# Side-chain swaps in a nanobody against an Ancylobacter YybH family protein

## The starting design

The starting design was a 119-residue nanobody (VHH) modelled against a YybH family protein from Ancylobacter. All structures, and the effects of each sequence change, were inferred by computational prediction rather than measured.

Target sequence: MASVFRAGESCAINKHRRGSHMSLLSVTNDVETRWNAAASPWDAAALADIYNDDALFFGLLPEFFVGRRAIEAYFSHYVGLYSGVSLSLVDQEIREISPTIVAAQGFGEIRNTHCDGLVVSSRVRTSLVMTRSAKGWGISLHHFSHIPASFPKRALPAEA

Starting nanobody: QVQLQESGGGLVQAGGSLRLSCAASGSTSGILFMGWYRQAPGKLRELVAAILFGVGTGYADSVKGRFTISRDNAKNTVYLQMNSLKAEDTAVYYCNAFALEGGTLQQYWGQGTQVTVSS

Predicted starting complex, target first:
Amino acid sequence: MASVFRAGESCAINKHRRGSHMSLLSVTNDVETRWNAAASPWDAAALADIYNDDALFFGLLPEFFVGRRAIEAYFSHYVGLYSGVSLSLVDQEIREISPTIVAAQGFGEIRNTHCDGLVVSSRVRTSLVMTRSAKGWGISLHHFSHIPASFPKRALPAEA
Amino acid sequence: QVQLQESGGGLVQAGGSLRLSCAASGSTSGILFMGWYRQAPGKLRELVAAILFGVGTGYADSVKGRFTISRDNAKNTVYLQMNSLKAEDTAVYYCNAFALEGGTLQQYWGQGTQVTVSS
Repeated sequence: MASVFRAGESCAINKHRRGSHMSLLSVTNDVETRWNAAASPWDAAALADIYNDDALFFGLLPEFFVGRRAIEAYFSHYVGLYSGVSLSLVDQEIREISPTIVAAQGFGEIRNTHCDGLVVSSRVRTSLVMTRSAKGWGISLHHFSHIPASFPKRALPAEA
Repeated sequence: QVQLQESGGGLVQAGGSLRLSCAASGSTSGILFMGWYRQAPGKLRELVAAILFGVGTGYADSVKGRFTISRDNAKNTVYLQMNSLKAEDTAVYYCNAFALEGGTLQQYWGQGTQVTVSS
């Protein structure tokens, strides 16, 4: 049958897969770009504006931060220490939860430039949930955490 | 209020090693950053190694691969392991810290410890 040989199933499959992945990648790239623009030079208010009003945040301080105002307070702790900070999201797994909700989990490479010019580099685990509103995409959940180096030392036997 | 006390300086031959220590005491819970500066005679003070608590470490290009900064969390003590020392490493080494106190960063300095590298 001639119709069987005319089916371009592989082309259609490749086109749908590529288009969907690039669309989700653009959401994370947009948020990453805006975060970096707000972080160099360090601007706590501009950083906080990327987060939605009720966003949930774990930074690298031990405290848990809820809401944009608390997140701005977190970023304000670093005023005067850095001339700038950059974040590169790497090895991210991205999921479309809905047309207005995107989740991303992977690693972040952070470069903190001290006011005296020295760069402190680190790699962290990251999780983000981004949601779309009339204003565009914002962060609703952002978690930074250290990559574990070893088992907890407190689990070692202290004495018999 | 944070007090910083350096130790471990001294005279060493080129190619040798030294380990500097900086013990932080007082109100240490707010410390975000500790670093080692050095100042050679006639030169500006330079930051050579830093540890940003909960984030990572960084080094000046002149000491990369030779110096290692580390932290003992239990003692609030930061170390600078200096290997393959060169004459140009001769300087007074100062410990530096930034700590949050009442929502603002405060900066603290140690008294300094002399490192002398003979060729």

Residues are numbered sequentially along each chain, without an antibody numbering scheme. In CDR1, Leu32 rested on the target's Tyr78, and Phe33 on its Leu81 and His114. In CDR2, Leu52 lay against target Tyr82, Asn112 and Val120, Val55 touched target Leu60, and Gly54 and Val55 made backbone hydrogen bonds to target His146 and Ser122, respectively. In CDR3, Phe98 met target Leu81 and Leu100 met the helical target residue His77. From the framework, Tyr37 hydrogen-bonded to target Asp116, and Leu47 covered target His114, Asp116 and Leu118.

Each variant was built on the running best and compared with it.

## Y59F and L100I

Together, Y59F and L100I made predicted binding weaker. Tyr59 in CDR2 had only grazed target Leu118 and Val119, while Leu100 had rested on target His77. The swaps removed a hydroxyl from the first and moved a branch closer to the backbone in the second. The variant had no reliable placement on the target, so neither could be singled out, and both were dropped.

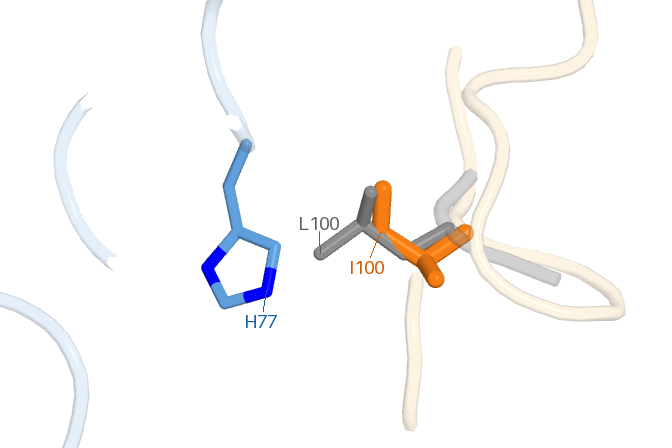
L100I beside target His77, with the variant laid onto the earlier design's pose, the old side chain gray, the new one orange and the target blue. In every panel, a dashed line is a polar contact in that particular model; the text goes by what most predictions agree on, which may be fewer bonds.

## F98K

With F98K, predicted recognition of the target continued essentially unaltered. Phe98 had packed against target Leu81, whereas the lysine only brushed Leu81, His114 and Asp116. The binder's Leu52 picked up contact with Leu81, which may have compensated. An aromatic ring appeared dispensable here, but the starting design remained the running best.

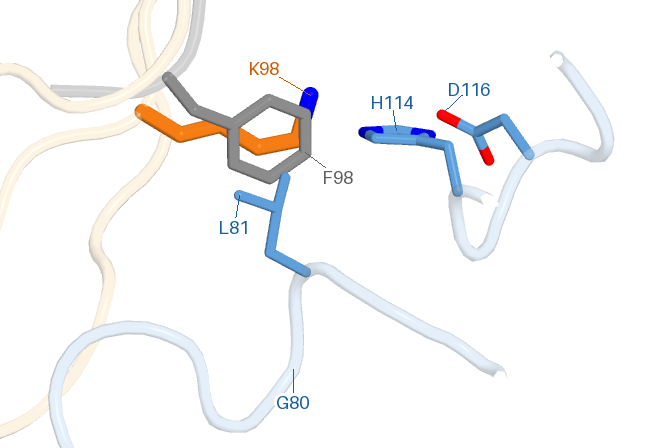
F98K with target Gly80, Leu81, His114 and Asp116.

## L32V, F33I and G56K

Applied to this binder, L32V, F33I and G56K were predicted to be highly detrimental to binding. The first two shrank CDR1 side chains that had covered target Tyr78, Leu81 and His114. The third put a long, charged side chain where glycine had skirted the target strand from Val120 to Ser122. No dependable pose emerged to distinguish lost packing from crowding, and the set was discarded.

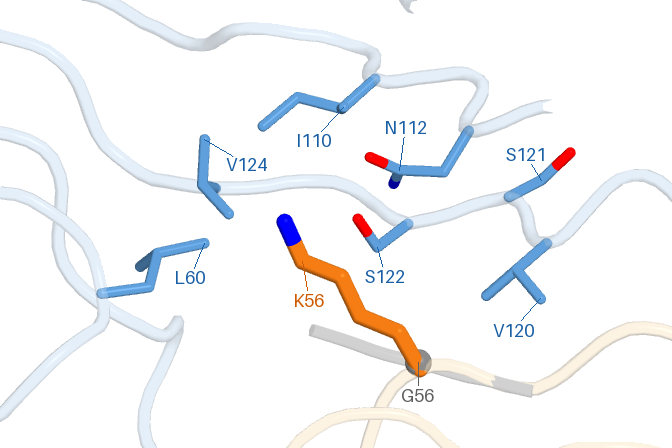
G56K laid onto the earlier design's pose, near target Val120, Ser121, Ser122 and Val124.

## G30R and L105N

The G30R and L105N variant looked, in the model, like a far better binder than the running best. Gly30 in CDR1 had made no steady contact, but arginine reached target Glu63 and formed a salt bridge. Leu105 in CDR3 had lain loosely along the target from His77 to Leu81, whereas asparagine hydrogen-bonded to the backbone of His77 and Val79. Its small amide plausibly suited the polar backbone exposed where that helix ends.

Binder Leu32 also gained contact with target His77, and Phe98 with target Gly80, while Val55 lost its bond to target Ser122. The credit could not be divided between the swaps, and both were carried forward.

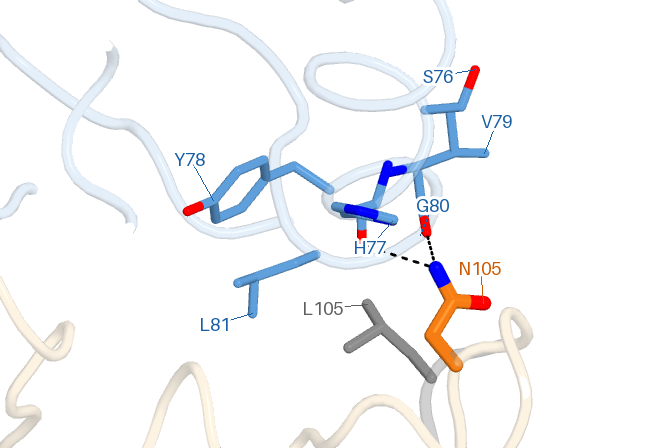
L105N beside the target segment from Ser76 to Leu81.

## F53H

Against the running best, F53H likely lost on predicted binding. Phe53 in CDR2 had no steady partner, while histidine touched target Leu60 and Tyr78 and hydrogen-bonded to the latter. Other contacts appeared too, but binder Gly54 lost its bond to target His146, Leu32 left target His77 and Phe98 left target Gly80. The new hydrogen bond may not have repaid this rearrangement. Phe53 was retained.

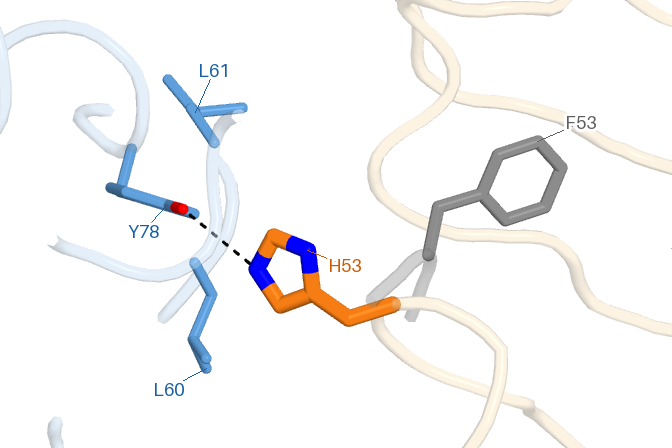
F53H with target Leu60, Leu61 and Tyr78.

## T57Y, L100T and N105W

Given T57Y, L100T and N105W, predicted binding dropped sharply. In CDR2, Tyr57 made a backbone-to-backbone bond with target Ser121, which threonine had scarcely touched. Thr100 kept contact with target His77 and added Leu61. Trp105 lay on target Gly80 and Leu81 and kept the bond to the Val79 backbone, but lacked asparagine's bond to His77.

Binder Phe33 also lost target Leu81, and Leu52 lost target Tyr82. The bulky indole may have disturbed the fit, although it was not tested alone. None of these swaps was kept.

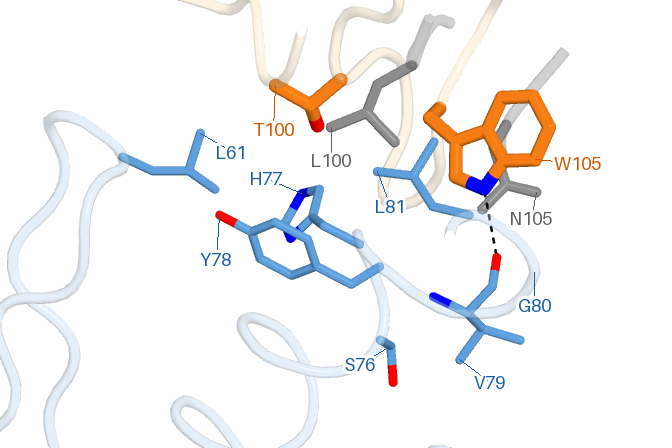
N105W and L100T with target Leu61 and the segment from Ser76 to Leu81.

## R30E and A50Q

R30E and A50Q made predicted binding much weaker, and the variant could not be placed with confidence. Glutamate replaced the arginine paired with target Glu63, presumably turning attraction into repulsion. Glutamine needed more room than Ala50, a CDR2 residue tucked against target Leu118. Either could have been responsible, and both were dropped.

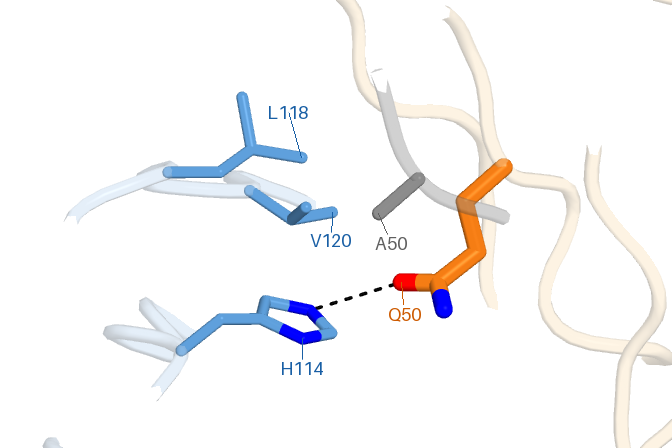
A50Q with target His114, Leu118 and Val120.

## F98R

With F98R, predicted recognition of the target improved. Phenylalanine had only packed against target Gly80 and Leu81. Arginine kept the Leu81 contact and added a hydrogen bond to the Gly80 backbone. Since lysine had been neutral here in the starting design, positive charge alone seemed an unlikely explanation, and the reach and hydrogen-bonding geometry of the guanidinium group more probably mattered. This variant became the running best.

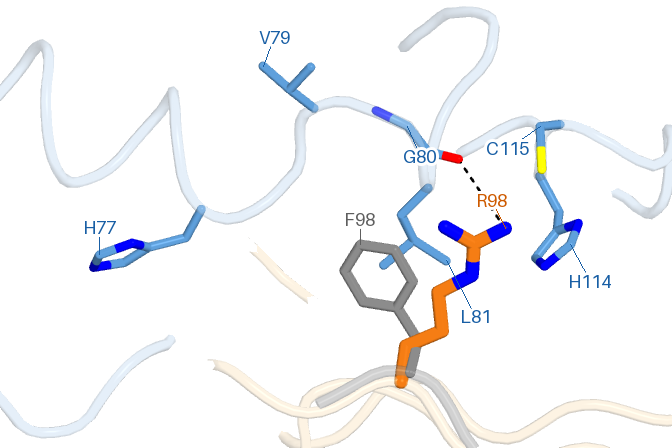
F98R with target His77, Val79, Gly80, Leu81, His114 and Cys115.

## L52R, G103H and N105S

The combination of L52R, G103H and N105S was predicted to be strongly detrimental to binding. Arg52 stayed against target Asn112 and Val120 and hydrogen-bonded to Tyr82 and Asn112, but brought a charge into a partly hydrophobic site. In CDR3, His103 lost the backbone bond that glycine had made to target His77. Ser105, perhaps too short, made neither of asparagine's backbone bonds.

Binder Tyr37 also disengaged from target Asp116. The new bonds in CDR2 apparently did not offset these losses, and the variant was set aside.

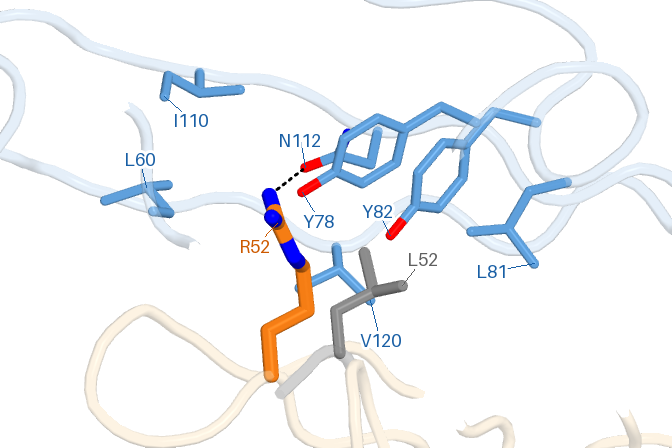
L52R with target Tyr78, Leu81, Tyr82, Asn112 and Val120.

## L32S, L52W and G54H

The L32S, L52W and G54H variant looked like a far worse binder than the running best in the prediction. Serine removed much of the side chain that had covered target His77 and Tyr78. Tryptophan added bulk where Leu52 had fitted against target Tyr82, Asn112 and Val120, and histidine replaced the glycine bonded to target His146. Without a trustworthy pose, the cause remained unresolved. All three were discarded.

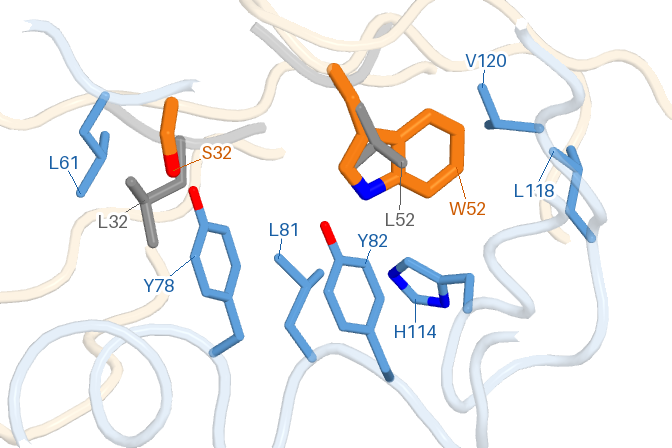
L52W and L32S laid onto the earlier design's pose, with target Leu61, Tyr78, Tyr82, His114 and Val120.

## R98K and L100S

Against the running best, R98K with L100S likely lost by a wide margin on predicted binding. Lys98 still touched target Leu81 but lacked arginine's bond to the Gly80 backbone. Ser100 stayed on target His77 and hydrogen-bonded to it, though with far less nonpolar surface than leucine, and binder Asn105 lost its own bond to the His77 backbone. This again suggested that lysine could not stand in for arginine, although L100S may have contributed. Neither was kept.

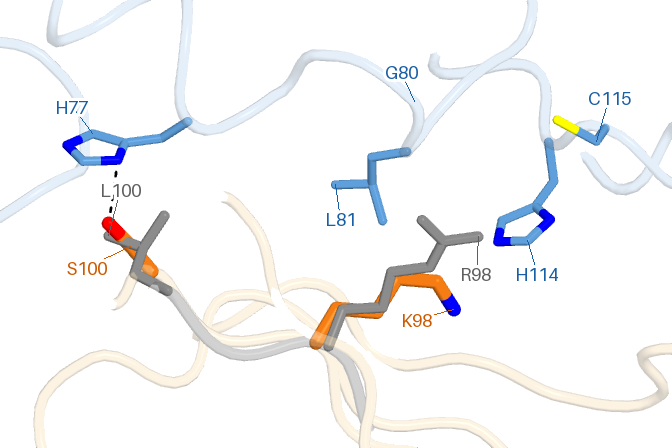
R98K and L100S with target His77, Gly80, Leu81, His114 and Cys115.

## G56H

Given G56H, predicted binding stayed about level. Glycine had barely reached target Val120, whereas histidine packed against Ser122 and hydrogen-bonded to His146. Binder Phe53 settled onto target Leu60, Tyr78 and His146, but Gly54 lost its bond to His146 and Ala50 left target Leu118. Gains and losses appeared to cancel, and the running best was unchanged.

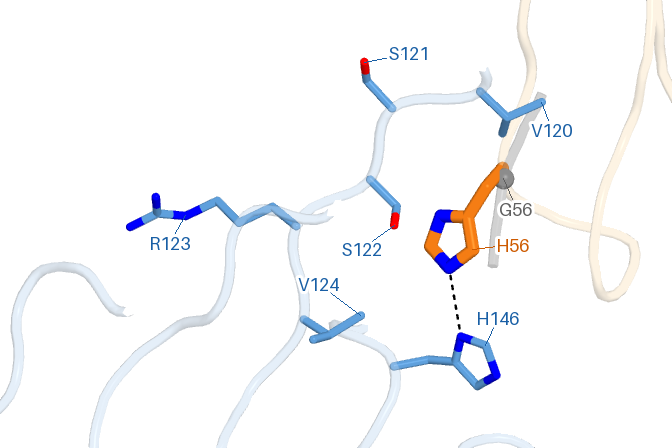
G56H with the target strand from Val120 to Val124 and with His146.

## L32N and G54F

L32N and G54F made predicted binding much weaker, leaving no reliable pose. Asparagine put a polar group where leucine had met the rings of target His77 and Tyr78. Phenylalanine put a large ring on the CDR2 glycine whose backbone had bonded to target His146. Lost hydrophobic contact and crowding were both plausible causes, and the pair was dropped.

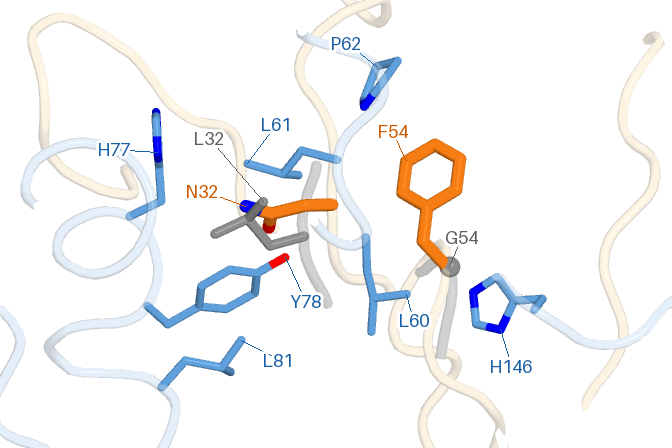
G54F and L32N with target Leu60, Leu61, His77, Tyr78 and His146.

## G54S and Y59F

With G54S and Y59F, predicted recognition of the target deteriorated. Ser54 touched target Leu60 but lacked glycine's bond to His146, while Phe59 remained as peripheral as tyrosine had been. Binder Tyr37 also lost its packing on target Asp116. The loop may have needed glycine's flexibility, but Y59F had now appeared in two weaker variants and could not be cleared. Neither swap was carried forward.

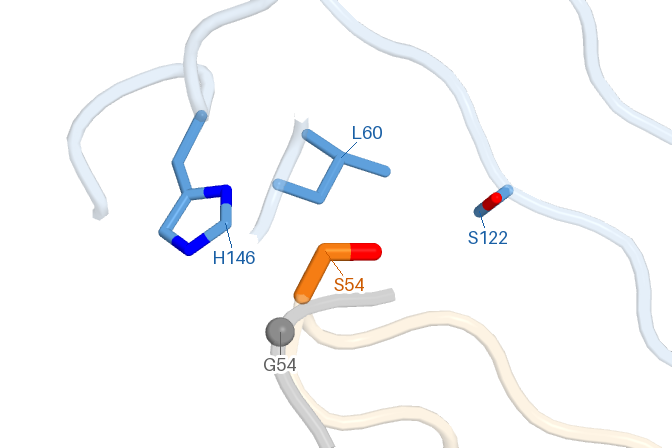
G54S with target Leu60, Ser122 and His146.

## R30G, M34I and N105L

Applied together, R30G, M34I and N105L were predicted to be very detrimental to binding. Two of these restored starting residues: Gly30 gave up the salt bridge to target Glu63, and Leu105 exchanged the backbone bonds to target His77 and Val79 for packing on Leu81. Position 34 in CDR1 had no steady target contact with either side chain. The result supported the value of Arg30 and Asn105 as a pair, and the running best was retained.

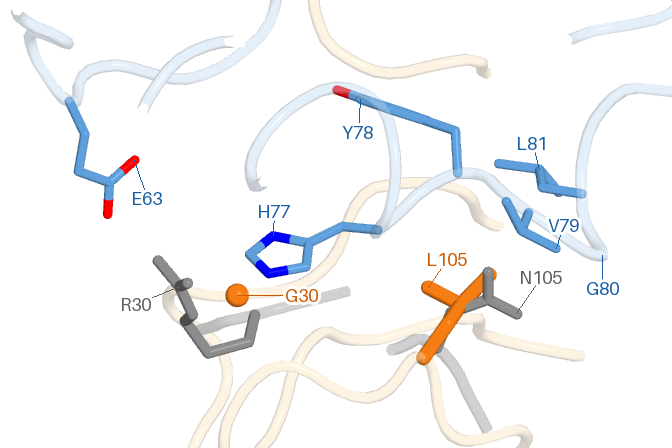
N105L and R30G with target Glu63 and the segment from His77 to Leu81.

## L32I, F33E and G56H

The L32I, F33E and G56H variant looked like a better binder than the running best in the model. Ile32 kept target Tyr78 and traded His77 for Leu61. Where Phe33 had packed against target Leu81 and His114, glutamate lay on Tyr82 and hydrogen-bonded to both Tyr82 and His114, whose side chains can donate to a carboxylate. His56 again rested on target Ser122.

Binder Phe53 gained target Leu60 and Leu61. In the framework, Tyr37 left target Asp116, and Leu47 exchanged its packing on that residue for a backbone hydrogen bond. Because G56H alone had been neutral, the gain probably involved the CDR1 swaps, though neither was isolated. All three were kept.

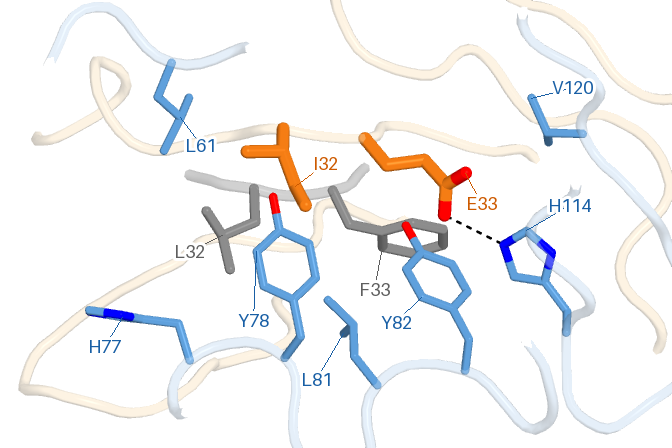
L32I and F33E with target Leu61, His77, Tyr78, Leu81, Tyr82 and His114.

## The final design

That last variant was the best overall, carrying G30R, L32I, F33E, G56H, F98R and L105N. It had a confidently modelled interface and was predicted to bind far better than the starting design. In this complex, Arg98 bonded to the backbone of target Leu81 instead of Gly80.

Final nanobody: QVQLQESGGGLVQAGGSLRLSCAASGSTSRIIEMGWYRQAPGKLRELVAAILFGVHTGYADSVKGRFTISRDNAKNTVYLQMNSLKAEDTAVYYCNARALEGGTNQQYWGQGTQVTVSS

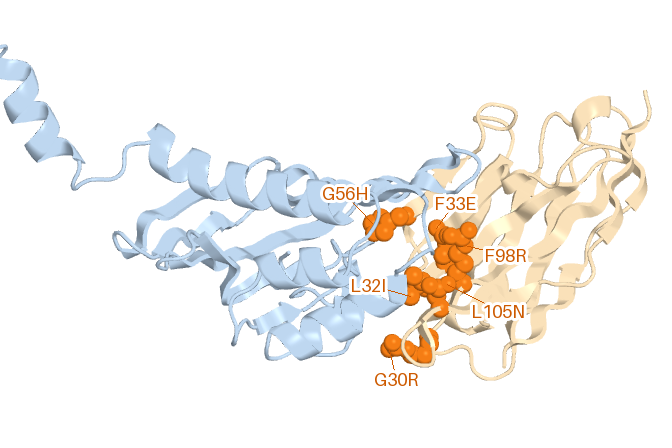
The whole final complex, with the target pale blue, the binder pale orange and the side chains that differ from the start as orange spheres.

## What the target wants from a binder

The predictions favored hydrogen bonding to the target backbone from His77 to Leu81, supplied by Arg98, Gly103 and Asn105 in CDR3. Arginine at 98 was the only improvement traced to a single swap. In CDR1, they favored arginine at 30 opposite target Glu63 and glutamate at 33 facing target Tyr82 and His114, each introduced alongside other changes.

Around these polar contacts, the predictions favored hydrophobic side chains: isoleucine or leucine at 32 on target Tyr78, leucine at 52 on Val120, phenylalanine at 53 on Leu60 and Leu61, and leucine at 100 on His77. Framework Leu47 covered target His114 and Leu118, and histidine was tolerated at 56.

They disfavored histidine at 53, as well as combinations that put an acid at 30, a smaller or polar residue at 32 or 100, a larger one at 50 or 52, or any tested replacement at Gly54, Gly103 or Asn105. Those combinations warrant caution without convicting each swap. Overall, the predictions favored new hydrogen bonds that left the CDR3 contacts along the target backbone in place.